# An antibody Fv against an AIG2-like protein

The target is a gamma-glutamylcyclotransferase AIG2-like domain-containing protein from Paenibacillaceae: MIRAVHVFVYGSLLPGECNHGIAAPWVLDARPGEVRGRLVDCGAWPALVRGEDALAGRVRGMWLTVRPEALAALDELEDFIGPESPNEYERIWVRDASGQPLEGWAYVWPDARGLPYMTETYWPDRQNKR

The starting Fv, heavy and light: VH: QVELVQSGAEVKKPGESLKISCKGSGYFFIYRPIGWVRQAPGKGLEWMGIIDMHSSLLRYSPSFQGQVTISADKSISTAYLQWSSLKASDTAMYYCATSYRLIDKFKYWGQGTLVTVSS VL: DIALTQPASVSGSPGQSITISCTGTSSDIGLLPFISWYQQHPGKAPKLMIYGVSKRPSGVSNRFSGSKSGNTASLTISGLQAEDEADYYCSSANLLQQQLVFGGGTKLTVL

In silico complex, binder last:
């Protein structure tokens, strides 16, 4: 039995994006999906916001099936120390919003931190609005 | 876990070139942005700019745009700050620093490189 | 054109609380959710004390706290101790532009 967890990625960790290599050694499978929330643009990276004002939105990304060791690498990248800690991103459990029976981890912000929400629902599409 | 080691102090004359280095260690160093900060003797901190080896991010403070070059060599986990022609006003301590992802927190700092430019 | 203004110096006695202010000169600084505070002892590199206005990194005493009201951020040090005597710098980050500015610094003297 292969021990695995699911991680929803939506930004720099997407296949073909600059940081995917952090997770790649542990990736067993990848498939498209979505979760509830909205994106904010942090300059070079997005943040998925899942606060009350954002939960009506949907964000497209990929579900990565990874070996559990990947979580330590991803926590280091996202500065997630633990629950109730001074985290940069919060790692929370989320469900797929497109009707797939998938759930797992995502790295999110609890609020937009004063940044405007993006109109794009898929981070790679930001290139089309230049 | 993350350690930043900078090149040693430099004594230079006006008009000379200089390239100082900041070498990092730790498993995830190459995924972290590296910023450069100047502190003239007896003065405050000045942000100079930032580089991220993986996202191609390179930004200069407006005050330093065109005054210095920030670069990196990810194969040896090293960032650089360089001048083509030093001025006496470049005399300062220069720090490199890094954060995990965003530029709003620089948790890890190098020891500093003192650059003295005098005739 | 963003600048951060700090008082040049503040002082307090051991055991007291003191507050250091950091005020922006532009309404653009209203993005102050990305404010940090650094402590610097003479001859040492700065140390991150507060980020994200009020978040404290691991290893930083809970005597240090940050807050914001309007266009002014504040660092409060409670239970003042001799080792708190240092220079303190605020910074403001604009994440969209990947730009950062430091305040001019505040010298804290413990009397």
């Amino acid at each position: 039995m292969i021990r695995a967890v699911h991680v929803f990625v939506y930004g720099s960790l997407l296949p073909g994006e600059c940081n995917h290599g952090i997770a790649a050694p542990w990736v067993l499978d990848a498939r498209p999906g979505e979760v509830r929330g909205r994106l904010v643009d942090c300059g070079a990276w997005p943040a998925l916001v899942r606060g009350e004002d954002a939960l009506a939105g949907r964000v497209r990304g990929m579900w990565l099936t990874v070996r559990p060791e990947a979580l330590a690498a991803l926590d280091e990248l996202e500065d997630f120390i633990g629950p109730e800690s001074p985290n940069e991103y919060e790692r929370i459990w989320v469900r797929d919003a497109s009707g797939q029976p998938l759930e797992g981890w995502a790295y999110v912000w609890p609020d937009a931190r004063g940044l405007p929400y993006m109109t794009e629902t898929y981070w790679p599409d930001r290139q089309n609005k230049r | 876990q993350v350690e930043l080691v900078q090149s040693g102090a430099e004594v230079k004359k006006p008009g000379e070139s200089l390239k100082i280095s900041c070498k990092g260690s730790g498993y995830f160093f190459i995924y972290r942005p590296i910023g450069w900060v100047r502190q003239a003797p007896g003065k405050g901190l000045e942000w100079m700019g930032i580089i991220d080896m993986h996202s191609s991010l390179l930004r200069y403070s407006p005050s330093f745009q065109g005054q210095v070059t920030i670069s990196a060599d990810k194969s040896i986990s090293t960032a650089y700050l360089q001048w083509s022609s030093l001025k006496a006003s470049d005399t300062a301590m220069y720090y490199c620093a890094t954060s995990y992802r965003l530029i709003d927190k620089f948790k890890y700092w190098g020891q500093g490189t003192l650059v003295t430019v005098s005739s | 054109d963003i600048a951060l203004t700090q008082p040049a110096s503040v002082s307090g006695s051991p055991g007291q609380s003191i507050t250091i202010s950091c005020t922006g000169t532009s309404s653009d600084i209203g993005l102050l959710p990305f404010i940090s505070w650094y402590q610097q002892h003479p001859g040492k590199a700065p140390k991150l004390m507060i980020y994200g206005v009020s978040k404290r990194p691991s290893g930083v005493s809970n005597r240090f706290s940050g807050s914001k009201s309007g266009n002014t951020a504040s660092l409060t040090i409670s239970g003042l101790q001799a080792e708190d005597e240092a220079d303190y710098y605020c910074s403001s980050a604009n994440l969209l532009q990947q730009q950062l500015v430091f305040g001019g610094g505040t010298k804290l003297t413990v009397l």

The site combines acidic target residues (Glu76, Glu78, Asp79, Glu88) with nonpolar ones (Ile22, Cys42, Trp45, Trp109) and basic Arg113. Residues marked heavy or light are the binder's, numbered sequentially rather than by an antibody scheme; all others are the target's. Every structure and outcome here is a prediction, with no measurement behind it.

## 1. Heavy 102 and 107, light 52

Heavy Leu102 rests against Cys42 and Glu88, heavy Lys107 has no stable contact, and light Gly52 grazes Arg113. What is the net effect of phenylalanine, aspartate and aspartate in their respective places?

Result: A large loss in predicted binding. The variant cannot be placed reliably, so contacts offer no explanation. The start remains the running best.

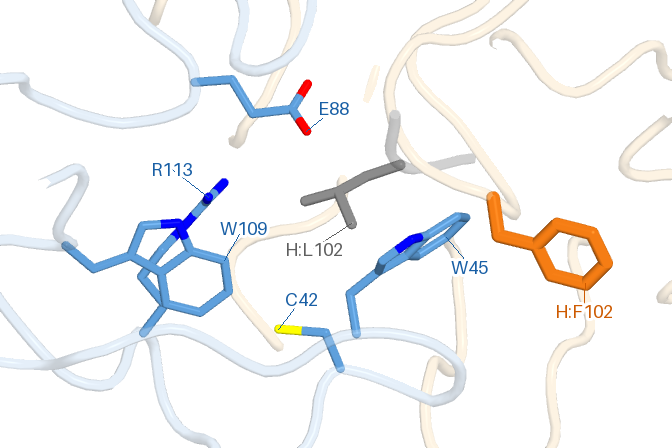
Phenylalanine (orange) in place of heavy Leu102 (gray), overlaid on the earlier pose, with target Cys42, Trp45 and Glu88 (blue). Dashes in these pictures mark polar contacts in a single prediction; only those that persist from model to model count as bonds in the text.

## 2. Heavy 102, light 95

Take tyrosine in place of heavy Leu102 and alanine in place of light Leu95. Both leucines touch Cys42. Better, worse or a tie?

Result: Far worse, by prediction. Again no dependable pose emerges, and neither mutation can be blamed alone.

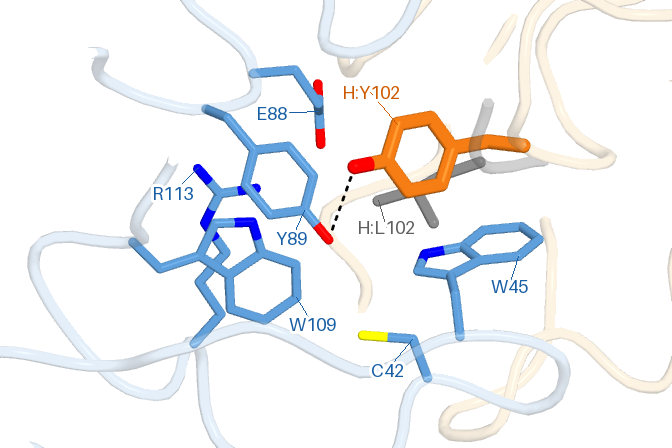
Tyrosine in place of heavy Leu102, with target Cys42, Trp45 and Tyr89.

## 3. Heavy 55 and 102

Try glutamine in place of heavy Ser55, which grazes Cys18, and phenylalanine in place of heavy Leu102, beside Cys42 and Glu88. Does affinity improve?

Result: Yes, predicted affinity improves, and this becomes the running best. The glutamine meets Cys18, the phenylalanine adds Trp45, Tyr89 and Trp109 to leucine's contacts, and heavy Arg101 gains Tyr89. The ring probably fills an aromatic hollow. Variant 1 shares it, which casts suspicion on the aspartates there.

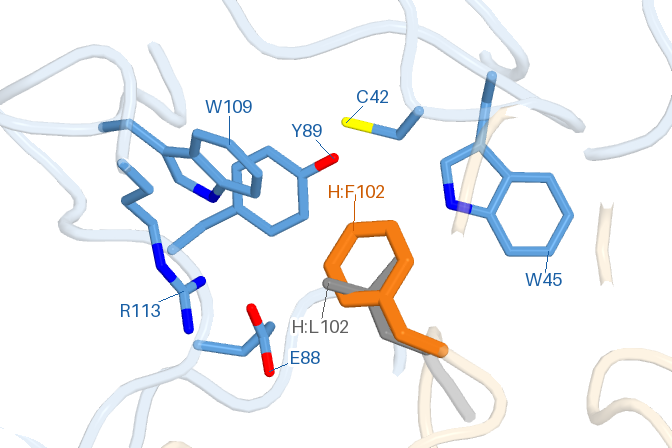
Phenylalanine in place of heavy Leu102, with target Trp45, Tyr89 and Trp109.

## 4. Heavy 54, light 29 and 33

Heavy His54 lies against Cys18 and hydrogen-bonds its backbone, light Ile29 has no lasting contact, and light Pro33 touches Arg113. What is the net effect of asparagine, valine and serine in their respective places?

Result: A net gain in predicted binding, and all three carry forward. Asparagine keeps the backbone bond, while serine still touches Arg113 and now bonds to its backbone. Serine can donate hydrogen bonds where proline cannot, which may help, though no mutation is isolated.

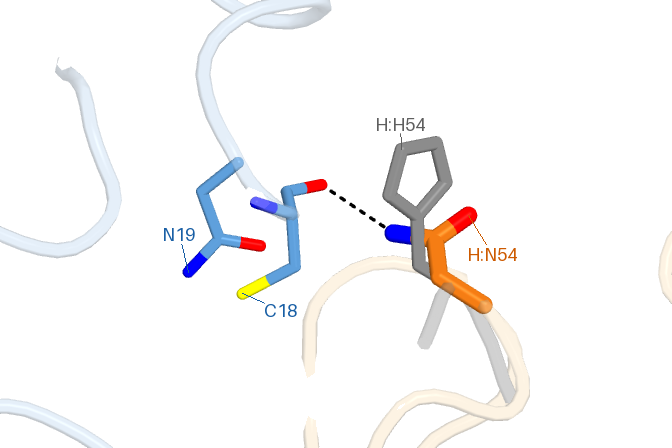
Asparagine in place of heavy His54, with target Cys18 and Asn19.

## 5. Heavy 55

In the running best, heavy Gln55 no longer holds a steady contact. How would you tag serine back in its place: better, worse or tie?

Result: Better, as computed, making this the running best. Serine settles against Cys18, suggesting that a small residue fits here. It also points to heavy Phe102 as the likelier source of variant 3's gain.

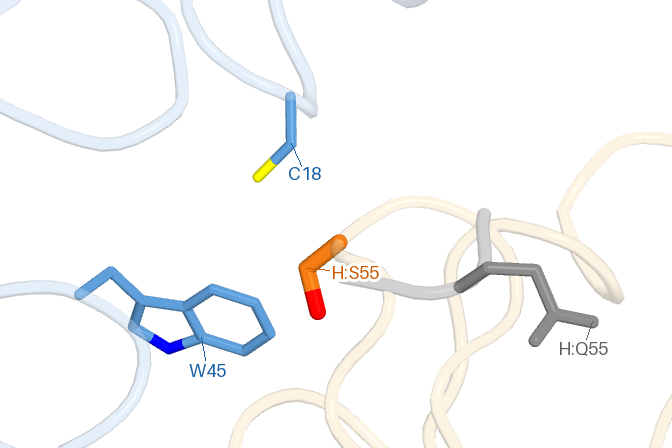
Serine in place of heavy Gln55, the old binder overlaid on the new pose, with target Cys18 and Trp45.

## 6. Heavy 27

Heavy Tyr27 leans on Ile22. Does leucine in its place improve affinity?

Result: No, predicted affinity is about steady, and tyrosine stays. Leucine makes no consistent contact, so this touch on Ile22 seems to matter little.

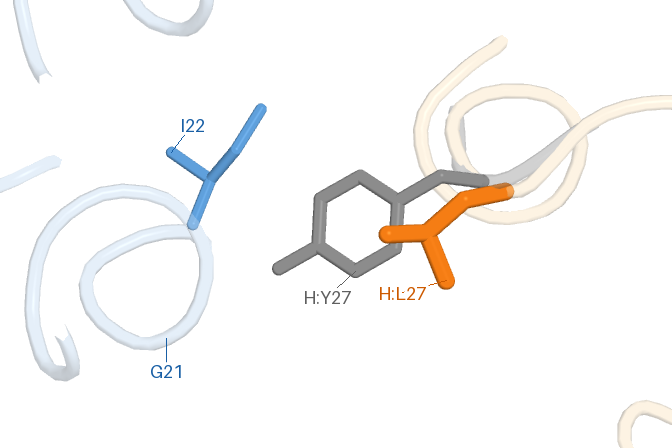
Leucine in place of heavy Tyr27, with target Gly21 and Ile22.

## 7. Heavy 31 and 101

Heavy Tyr31 touches Asn19 and Ile22, bonding to the latter's backbone. Heavy Arg101 hydrogen-bonds Ser12, salt-bridges Glu78 and lies against Trp45, Leu77 and Tyr89. What is the net effect of phenylalanine in place of the tyrosine and lysine in place of the arginine?

Result: A net loss in predicted binding. Phenylalanine touches Ile22 without the hydrogen bond. Lysine keeps the salt bridge and reaches Glu88, but loses Ser12 and Leu77. Either missing hydrogen bond could contribute.

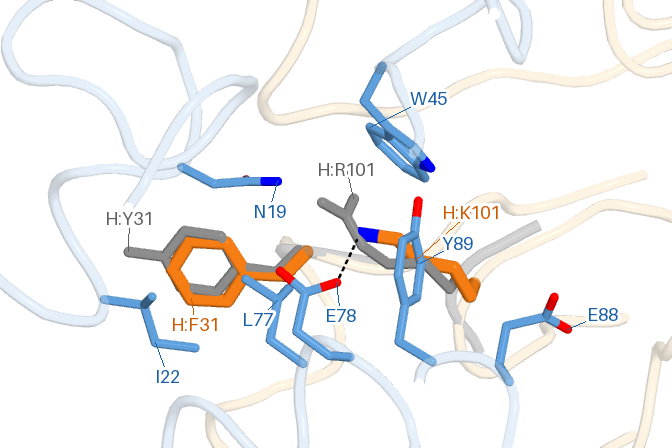
Lysine in place of heavy Arg101 and phenylalanine in place of heavy Tyr31, with target Ile22, Trp45 and Glu78.

## 8. Heavy 101 and 102, light 32

Heavy Arg101 pairs with Glu78, heavy Phe102 sits among the target's aromatics, and light Leu32 has no regular partner. Put asparagine, isoleucine and tyrosine in their respective places. Better, worse or a tie?

Result: Far worse in the prediction. Asparagine hydrogen-bonds Glu78 and, through backbone, Trp45, but cannot form a salt bridge. Isoleucine retains only Glu88, and tyrosine finds no steady partner. Lost charge and lost aromatic packing are both plausible causes.

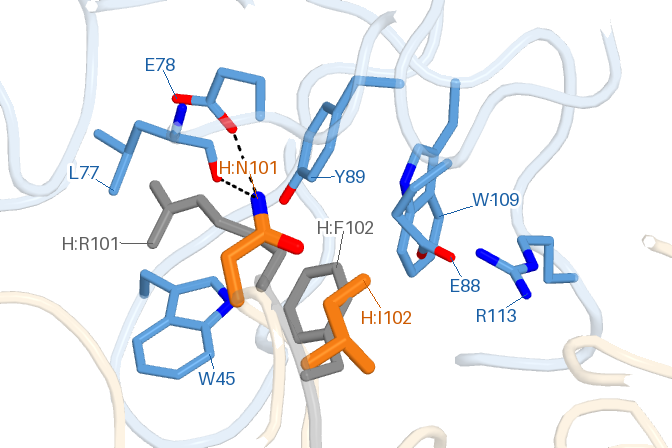
Asparagine in place of heavy Arg101 and isoleucine in place of heavy Phe102, with target Trp45, Glu78 and Trp109.

## 9. Heavy 28 and 101

Heavy Phe28 covers Ile22, Ala73 and Glu76, while heavy Arg101 holds Ser12 and Glu78. Does tyrosine in place of each improve affinity?

Result: No, predicted affinity drops sharply. Heavy Tyr28 keeps the same neighbours. Heavy Tyr101 retains Ser12, Trp45 and Leu77 but loses Glu78 and Tyr89, making the missing salt bridge a leading suspect.

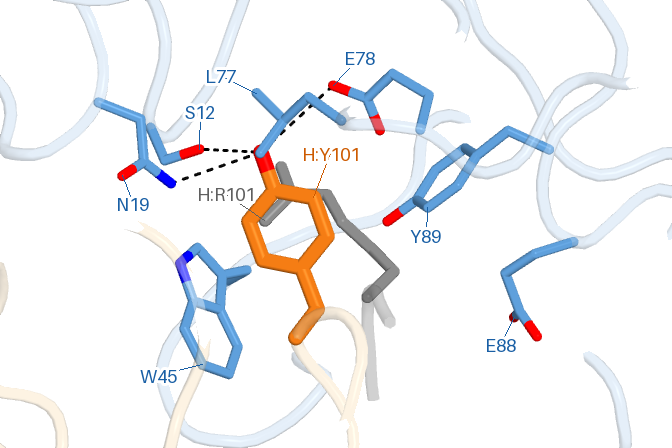
Tyrosine in place of heavy Arg101, with target Ser12, Trp45 and Glu78.

## 10. Heavy 27 and 55, light 55

Heavy Tyr27 touches Ile22, and heavy Ser55 touches Cys18. Light Lys55, near the like-charged Arg113, meets Pro86 and bonds to Asn87's backbone. What is the net effect of arginine in place of both heavy residues and asparagine in place of the lysine?

Result: A large loss in modelled binding. Heavy Arg27 salt-bridges Glu76 and heavy Arg55 reaches Cys18, Ala44 and Trp45, but asparagine only brushes Pro86. Heavy Tyr31 loses its backbone bond, and heavy Arg101 and light Ser33 lose some packing. The new contacts may come at the expense of better ones.

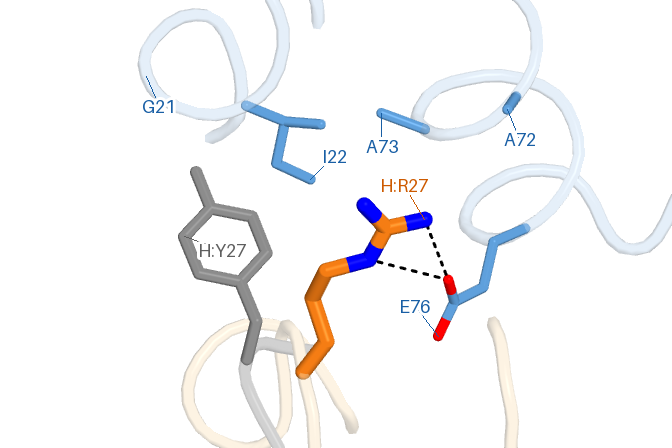
Arginine in place of heavy Tyr27, with target Ile22 and Glu76.

## 11. Heavy 57, 100 and 102

Heavy Leu57 skims Ala44, heavy Tyr100 rests on Asp79, and heavy Phe102 occupies the aromatic hollow. With tyrosine, arginine and isoleucine in their respective places, is the variant better, worse or tied?

Result: Far worse, as computed. Tyrosine has no stable contact, while arginine salt-bridges Glu76 and Asp79. Isoleucine loses Cys42, Tyr89 and Trp109, a loss the added charge pairs may be unable to offset.

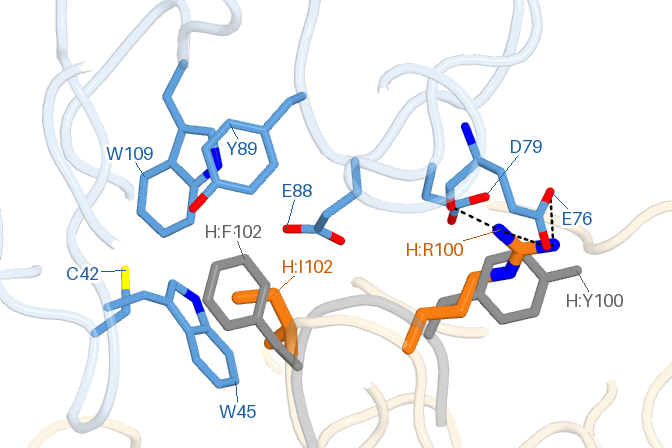
Isoleucine in place of heavy Phe102 and arginine in place of heavy Tyr100, with target Glu76, Asp79 and Trp109.

## 12. Heavy 101

Does threonine in place of heavy Arg101, the partner of Ser12 and Glu78, improve affinity?

Result: No, predicted affinity falls steeply. Threonine touches only Glu88 and Tyr89. This lone mutation isolates the arginine's importance: a short, neutral side chain apparently cannot replace its reach and charge.

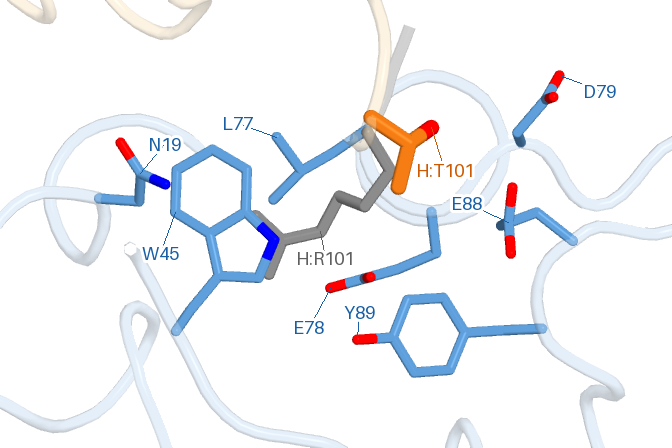
Threonine in place of heavy Arg101, with target Glu78, Glu88 and Tyr89.

## 13. Heavy 55, light 31 and 56

Heavy Ser55 meets Cys18, light Leu31 has no firm contact, and light Arg56 grazes Pro86. What is the net effect of arginine, phenylalanine and lysine in their respective places?

Result: A net loss in predicted binding. Heavy Arg55 loses Cys18, while the light positions' contacts are unchanged. That fits a preference for something small at heavy 55, without proving it.

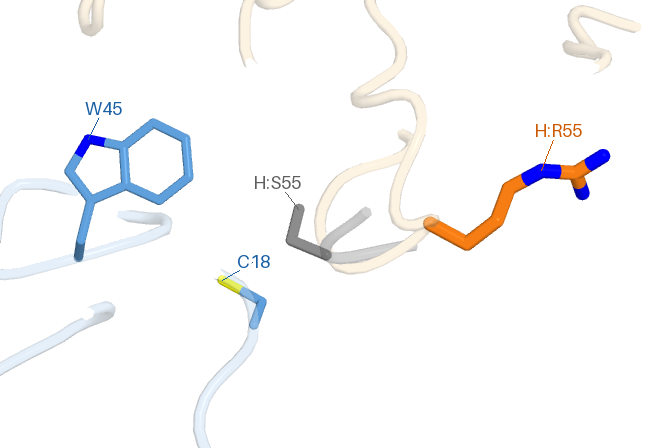
Arginine in place of heavy Ser55, with target Cys18 and Trp45.

## 14. Heavy 101

Consider tyrosine alone in place of heavy Arg101, which lies along Trp45 and pairs with Glu78. Better, worse or a tie?

Result: Far worse, by prediction. The ring touches Trp45, Leu77 and Tyr89 but engages neither Ser12 nor Glu78. Bulk without the polar interactions seems insufficient.

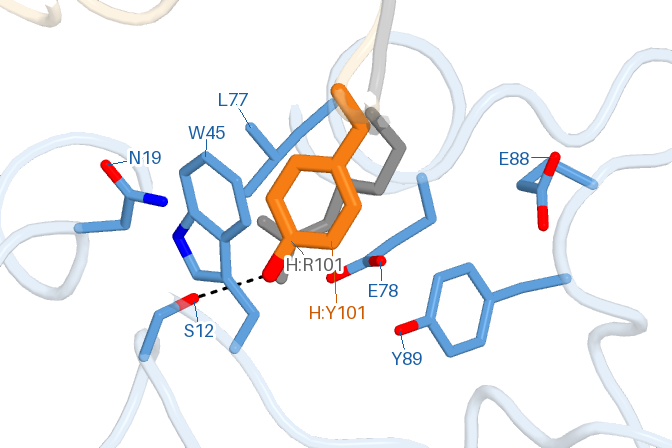
Tyrosine in place of heavy Arg101, with target Trp45, Leu77 and Glu78.

## What does this target want?

The overall best is variant 5, predicted to bind far better than the start: VH: QVELVQSGAEVKKPGESLKISCKGSGYFFIYRPIGWVRQAPGKGLEWMGIIDMNSSLLRYSPSFQGQVTISADKSISTAYLQWSSLKASDTAMYYCATSYRFIDKFKYWGQGTLVTVSS VL: DIALTQPASVSGSPGQSITISCTGTSSDVGLLSFISWYQQHPGKAPKLMIYGVSKRPSGVSNRFSGSKSGNTASLTISGLQAEDEADYYCSSANLLQQQLVFGGGTKLTVL

It carries heavy Asn54 and Phe102 with light Val29 and Ser33. Confidence in its modelled interface is moderate.

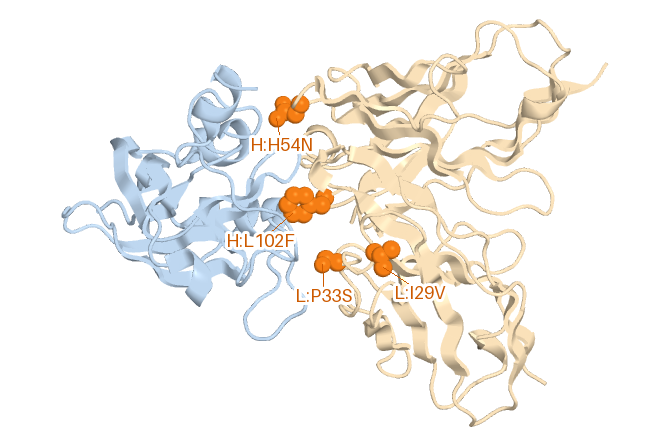
The final complex, target pale blue and binder pale orange, with side chains that differ from the start as orange spheres.

The predictions favor a heavy CDR3 that pairs charge with aromatic packing: arginine at heavy 101 for Ser12 and Glu78, and probably phenylalanine at heavy 102 among Trp45, Tyr89 and Trp109. Around these, they lean toward a small residue at heavy 55 and hydrogen bonds to the target's backbone from heavy Tyr31, heavy Asn54 and light Ser33, though those three are never varied alone. Heavy Arg32 and Lys105 add salt bridges and light Phe34 adds packing, all untested.

The predictions disfavor replacing heavy Arg101 and, less certainly, isoleucine or tyrosine at heavy 102 and long side chains at heavy 55. They also give no reward to variants that gain salt bridges while giving up existing packing.